Researcher: The target is an HxlR family transcriptional regulator with this sequence: MKRSQVDGSDNKENISDSQEPYFGYTLSIISGKWKLLIIYYLIKYGTVRYNELQRLLGKITYKTLSSTLKEMQNDGLVHREEYPQIPPKVEYSLTEKGQSLWPIIQEMCQWGENNKEK

The starting design is a 65-residue minibinder: PPGLTLDERADLQNEYFEAMIAIIKESGGRFSPEQRAAFDRLGAAFAQGLPELFRQARERRRRVA

Modelled complex:
Amino acid sequence: MKRSQVDGSDNKENISDSQEPYFGYTLSIISGKWKLLIIYYLIKYGTVRYNELQRLLGKITYKTLSSTLKEMQNDGLVHREEYPQIPPKVEYSLTEKGQSLWPIIQEMCQWGENNKEK
Amino acid sequence: PPGLTLDERADLQNEYFEAMIAIIKESGGRFSPEQRAAFDRLGAAFAQGLPELFRQARERRRRVA
Repeated sequence: MKRSQVDGSDNKENISDSQEPYFGYTLSIISGKWKLLIIYYLIKYGTVRYNELQRLLGKITYKTLSSTLKEMQNDGLVHREEYPQIPPKVEYSLTEKGQSLWPIIQEMCQWGENNKEK
Repeated sequence: PPGLTLDERADLQNEYFEAMIAIIKESGGRFSPEQRAAFDRLGAAFAQGLPELFRQARERRRRVA
């Protein structure tokens, strides 16, 4: 391929700058008191009803669980399915994106286990 | 003191994680030696606690059944 202008080297500096938001983004979507536990229960039990998830998490309030799940839905990590019956049934599961986080989390667990007692 | 409850462990894991994020934001993309040391210590502490977090989550499921 032919060479571009003498200013072609500046483009490499811009690539470096663009990577900071992606690292911070990745950390932010699993940050929070409840998100790792929600991922854990959904990966282990698949599709879980809202009320069962709240019971598993324990002390979480309805307001906090609802807002947390909404955040995870907006980040593309969970899928919400509502069934129009009386009373309504709402179920949650991990999306493909949400499932893809679990191997990464498992590697961190393995590292932590291997480095625990020094 | 006695071991942490699941709720307390979740709080602790989150505290480590938020501190790591704060260092990233303060750094502007370039860690000082002090920031790198702090980030590495926080990351290690976070990772070392994850097995226990999930062990406690598994235990919670058994007791809530």

What does the site look like?

Modeller: It is mostly helical. The target offers nonpolar and aromatic side chains, including F23, L27, L36, Y40, M108 and W111, along with a loop carrying G32 and K33. The binder's first helix meets that loop and target L27, while its second runs from target F23 and W111 across to Y45 and L56. All structures and effects on binding here are computed, not measured.

Researcher: Call the best design at each point the parent sequence. What does R58D do to the starting binder?

Modeller: R58D is computed to be strongly unfavorable. Binder R58, in the second helix, only grazes target Y40, yet with aspartate the binder has no reliable placement. That faint contact does not explain so large a drop.

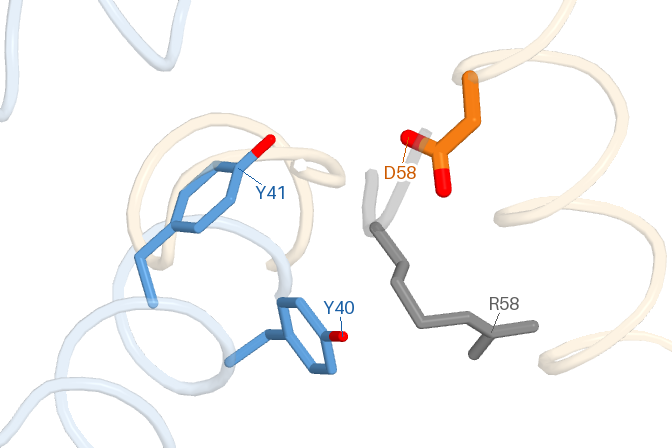
R58D is laid onto the parent's pose near target Y40 and Y41, with the old side chain gray, the new one orange and target residues blue. Throughout, dashed lines are the polar contacts of just the one model drawn; the discussion ignores those that don't recur across predictions.

Researcher: What about N14M, in the first helix?

Modeller: N14M is predicted to impair binding severely. Binder N14 lies against target G32 and K33 and hydrogen-bonds to the G32 backbone. Methionine has no amide to make that bond, which may be why the complex becomes uncertain.

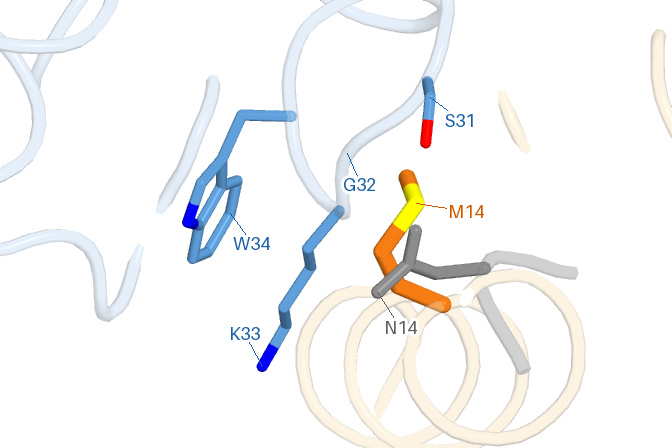
N14M is overlaid on the parent's pose beside target S31, G32, K33 and W34.

Researcher: And R61A, toward the end of the second helix?

Modeller: R61A scores far below the parent sequence. The long arginine rests against target Y45 and L56, and the alanine design has no dependable pose. This parent may rely on that reach to hold the helix end in place.

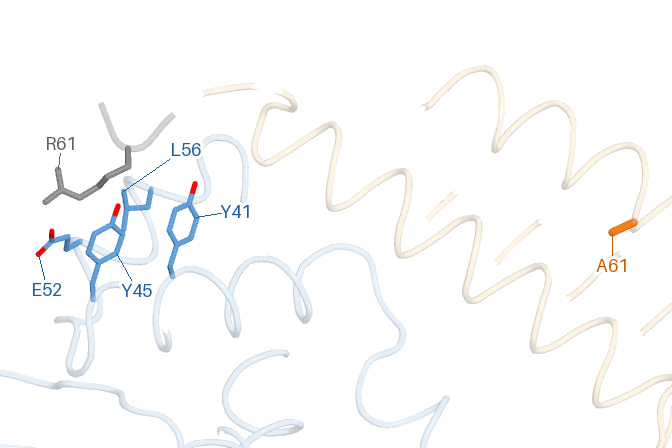
R61A is set onto the parent's pose near target Y41, Y45 and L56.

Researcher: How does L50Y fare?

Modeller: L50Y is computed to be highly unfavorable. Binder L50, midway along the second helix, sits against target M108 and C109. Tyrosine is probably too bulky or too polar for that spot, though the design gives no trustworthy structure in which to check.

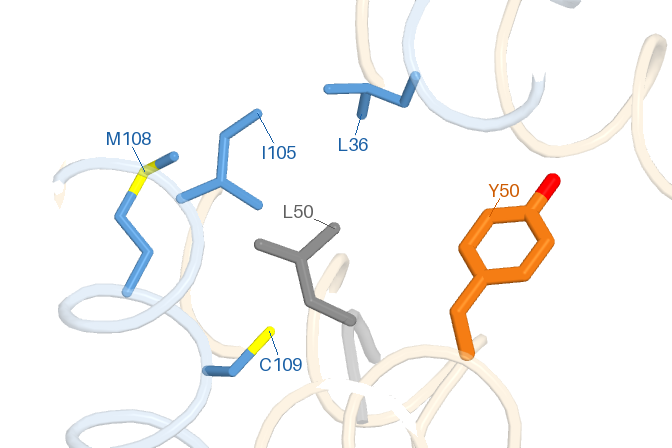
L50Y is overlaid on the parent's pose among target L36, I105, M108 and C109.

Researcher: What happens with the pair G29H/R61V?

Modeller: G29H/R61V scores far below the parent sequence. Binder G29 is in a loop with no lasting target contact, whereas R61 meets target Y45 and L56. The double substitution leaves the binding mode unresolved. Valine may lack the reach, or the loop may need glycine's flexibility, and the two effects cannot be separated.

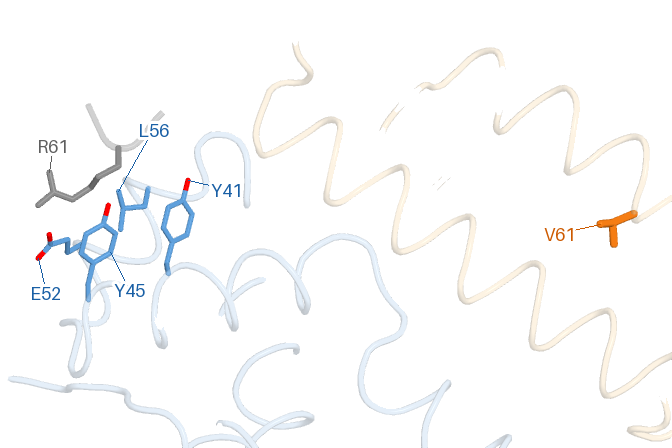
R61V is laid onto the parent's pose near target Y41, Y45 and L56.

Researcher: And A57F?

Modeller: A57F is predicted to impair binding greatly, so the starting design remains the parent sequence. Binder A57 nestles against target Y40 and Y41, and its backbone hydrogen-bonds to Y41. Such a close approach probably leaves no room for a phenyl ring, and no convincing complex emerges with one.

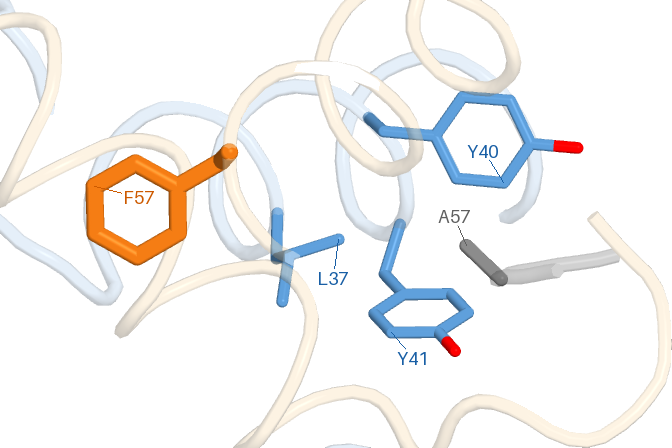
A57F is set onto the parent's pose beside target L37, Y40 and Y41.

Researcher: What does R58E/R60H do?

Modeller: R58E/R60H is predicted to improve binding and becomes the parent sequence. Where arginine only skimmed target Y40, binder E58 lies against it, hydrogen-bonds to it and forms a salt bridge with target K44. Binder H60 keeps the hydrogen bond that R60 made to the backbone of target L56, and binder F39 gains contact with target L27. Glutamate may reach partners that the shorter aspartate could not, but the substitutions come together, so neither takes the credit alone.

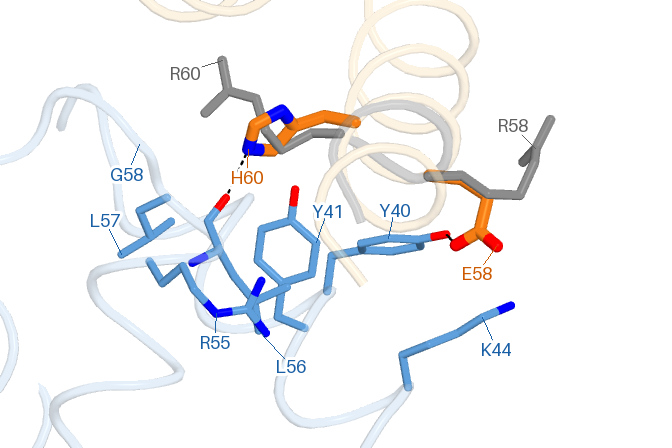
R58E and R60H are shown with target Y40, K44, R55 and L56.

Researcher: On that parent, what about F31T?

Modeller: F31T is computed to be very unfavorable. Binder F31 is a loop residue with no persistent target contact, yet the threonine design cannot be placed with confidence. The contacts offer no explanation, although the ring might support the binder's own fold.

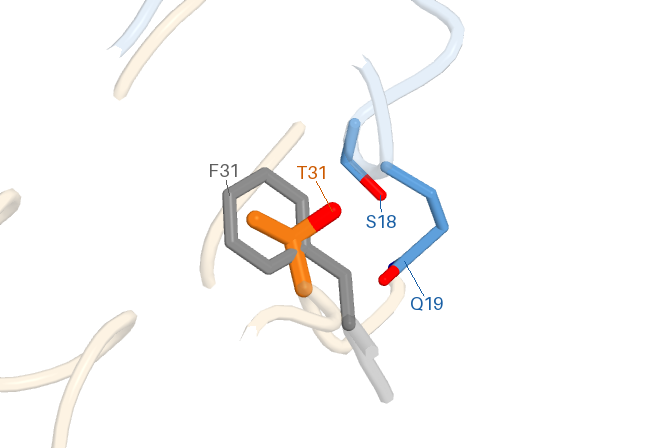
F31T is overlaid on the parent's pose near target S18 and Q19.

Researcher: And F39G/F46Y, both in the second helix?

Modeller: F39G/F46Y scores far below the parent sequence. Binder F39 covers target F23 and L27, and binder F46 meets target L36 and M108. With both replaced, the pose is uncertain. Glycine removes a ring and can loosen a helix, while tyrosine brings a hydroxyl to a nonpolar patch, so either or both could be responsible.

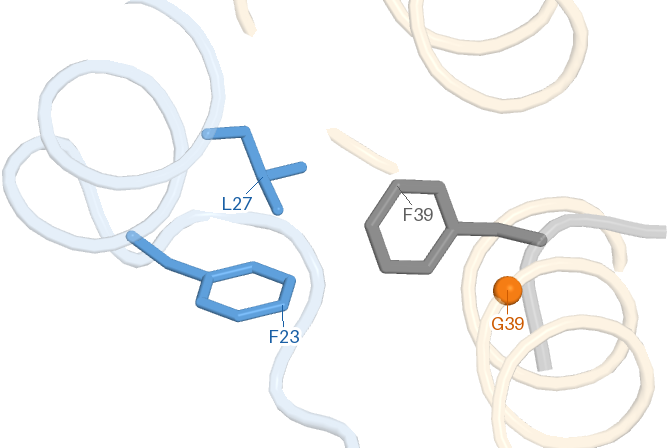
F39G is laid onto the parent's pose beside target F23 and L27.

Researcher: How does G43F compare?

Modeller: G43F is computed to be favorable and is carried forward. Binder G43, in the second helix, has no stable contact with the target, whereas phenylalanine reaches target F23, M108 and W111. The ring plausibly fills vacant hydrophobic space, and replacing glycine may also steady the helix. Farther along, binder R61 loses its contact with target L56.

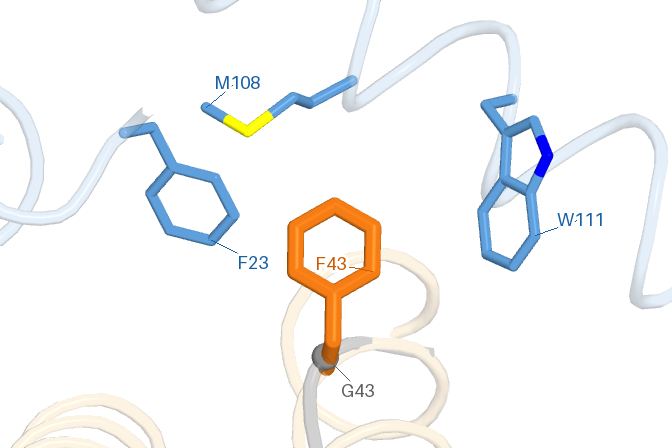
G43F is shown with target F23, M108 and W111.

Researcher: What about F54E?

Modeller: F54E is predicted to impair binding sharply. Binder F54, also in the second helix, sits among target L36, Y40, W102, I105 and C109. Glutamate would trade the ring for a charge in a largely nonpolar pocket, a likely reason the design finds no settled position.

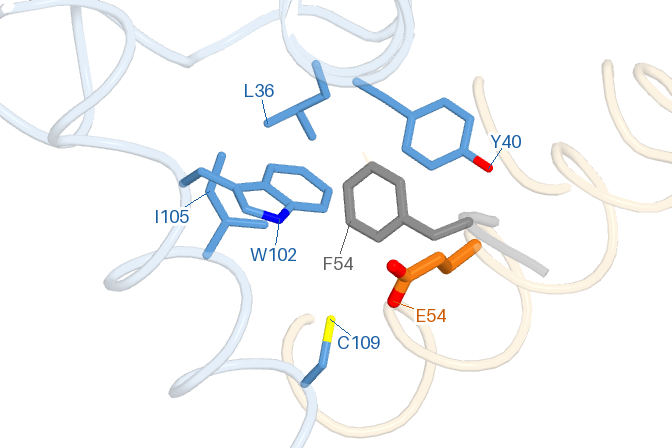
F54E is shown among target L36, Y40, W102, I105 and C109.

Researcher: What does E58W do?

Modeller: E58W scores far below the parent sequence. In this parent, binder E58 leans on target Y40 and hydrogen-bonds to it, while tryptophan hardly meets that residue. A larger aromatic surface appears to be no substitute for glutamate here.

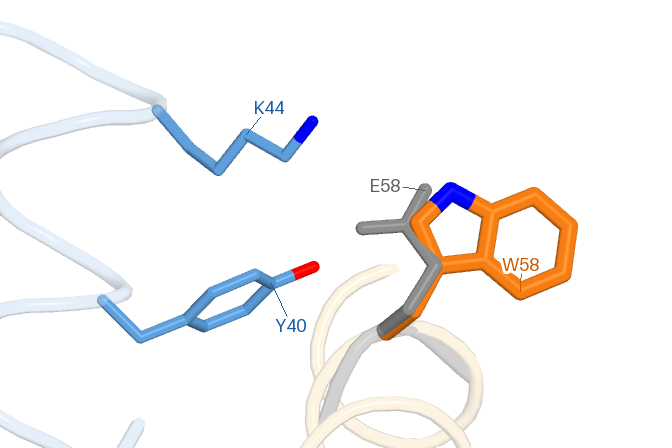
E58W is shown beside target Y40 and K44.

Researcher: And E58Q?

Modeller: E58Q is computed to be strongly unfavorable too. Glutamine is about the size of glutamate but neutral, and it loses the hydrogen bond and only brushes target Y40. Taken with R58D, this suggests that both negative charge and length matter, perhaps because target K44 is nearby.

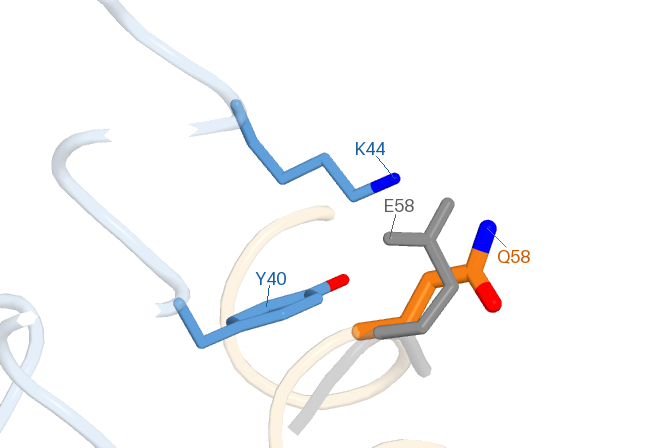
E58Q is shown next to target Y40 and K44.

Researcher: What does R61A do on the current parent sequence?

Modeller: Here R61A is predicted to improve binding, and it joins the parent sequence. Binder R61 now lies along target Y41, K44 and Y45, and alanine keeps only the Y45 contact. The same substitution is very unfavorable in the starting design, so G43F, R58E and R60H, singly or together, seem to make the arginine dispensable. Binder E58 also loses its hydrogen bond and packing with target Y40. The contacts therefore do not explain the gain, and that bond cannot be the whole reason glutamate is preferred.

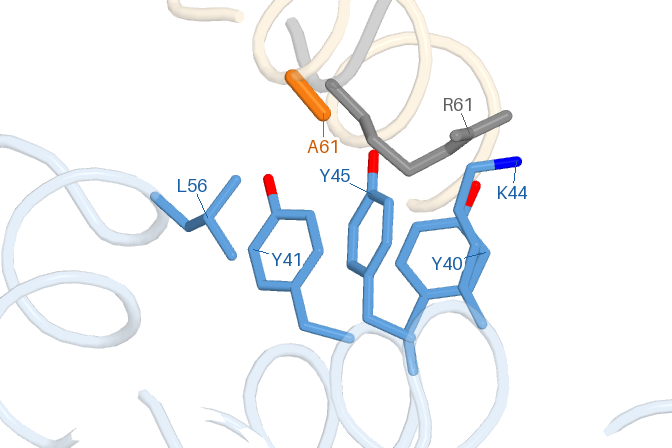
R61A is shown with target Y40, Y41, K44, Y45 and L56.

Researcher: How about K25N/F54I?

Modeller: K25N/F54I scores far below the parent sequence. Binder position 25, in the first helix, makes no consistent target contact with either side chain. Isoleucine at 54 retains target Y40 and W102 but loses L36, I105 and C109. Elsewhere, binder L6, H60 and V64 gain contacts with target L37, L56 and R55, respectively. An underfilled pocket at 54 is the likelier cause, though K25N may contribute.

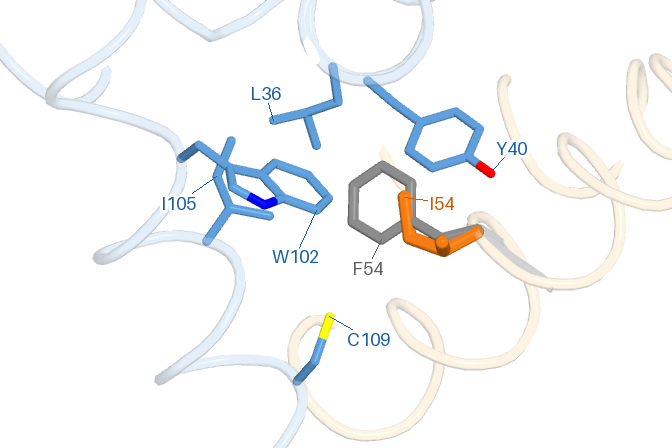
F54I is shown among target L36, Y40, W102, I105 and C109.

Researcher: And I21F?

Modeller: I21F scores about level with the parent sequence and is not kept. Binder I21, in the first helix, touches target L27, and phenylalanine extends that contact to S28 and S31. Covering those small polar residues apparently adds little.

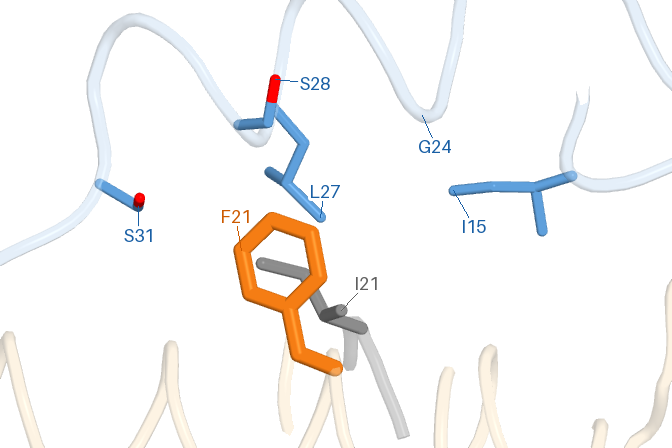
I21F is shown near target G24, L27, S28 and S31.

Researcher: What about A44G?

Modeller: A44G is computed to be roughly neutral, so the parent sequence keeps alanine. Binder A44, in the second helix, rests on target W111, and glycine all but loses that contact. The methyl group seems to matter little, perhaps because binder F43 and A47 also meet W111.

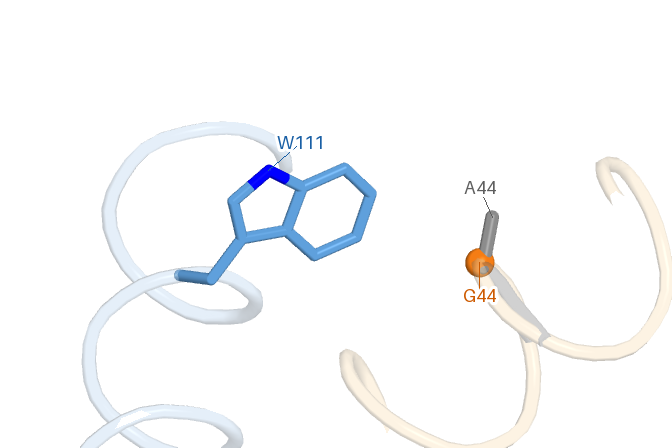
A44G is shown beside target W111.

Researcher: Which design ranks highest overall?

Modeller: The design carrying G43F/R58E/R60H/R61A scores far above the start and has a confidently predicted interface. Its sequence is: PPGLTLDERADLQNEYFEAMIAIIKESGGRFSPEQRAAFDRLFAAFAQGLPELFRQAEEHARRVA

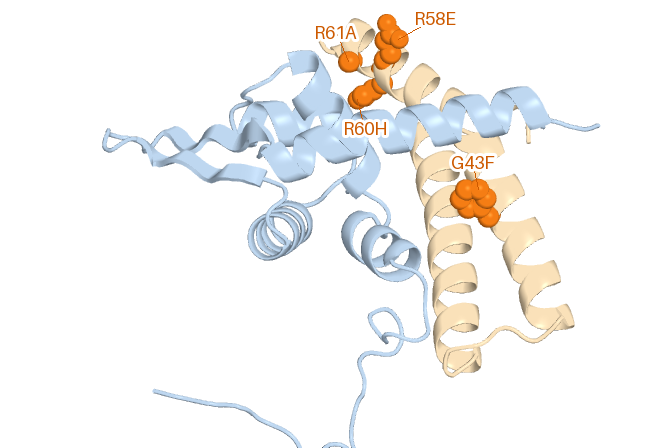
The whole final complex is shown with the target pale blue, the binder pale orange and the side chains that differ from the start as orange spheres.

Researcher: What does this target want from a binder?

Modeller: The predictions favor a hydrophobic face on the binder's second helix. That means phenylalanine at 54 in the pocket around target W102 and I105, leucine at 50 against target M108 and C109, and phenylalanine at 43 against target M108 and W111. Binder F39 and F46 extend that face, though their separate contributions are unresolved. Position 57 is best kept small beside target Y40 and Y41.

Around that core, they favor asparagine at binder position 14 to bond with the target G32 backbone, and glutamate at 58 over glutamine or tryptophan. Binder D7 and D11 pair with target K33, and binder H60 bonds to the target L56 backbone, but none of these is varied alone. Alanine at 61 is favored only in the design that already has the other retained substitutions, while positions 21 and 44 tolerate the changes tried.

They argue against a charge at 54, large rings at 50 or 57, methionine at 14 and aspartate at 58. They also caution against treating a residue such as binder F31 as free to change just because it has no regular contact with the target.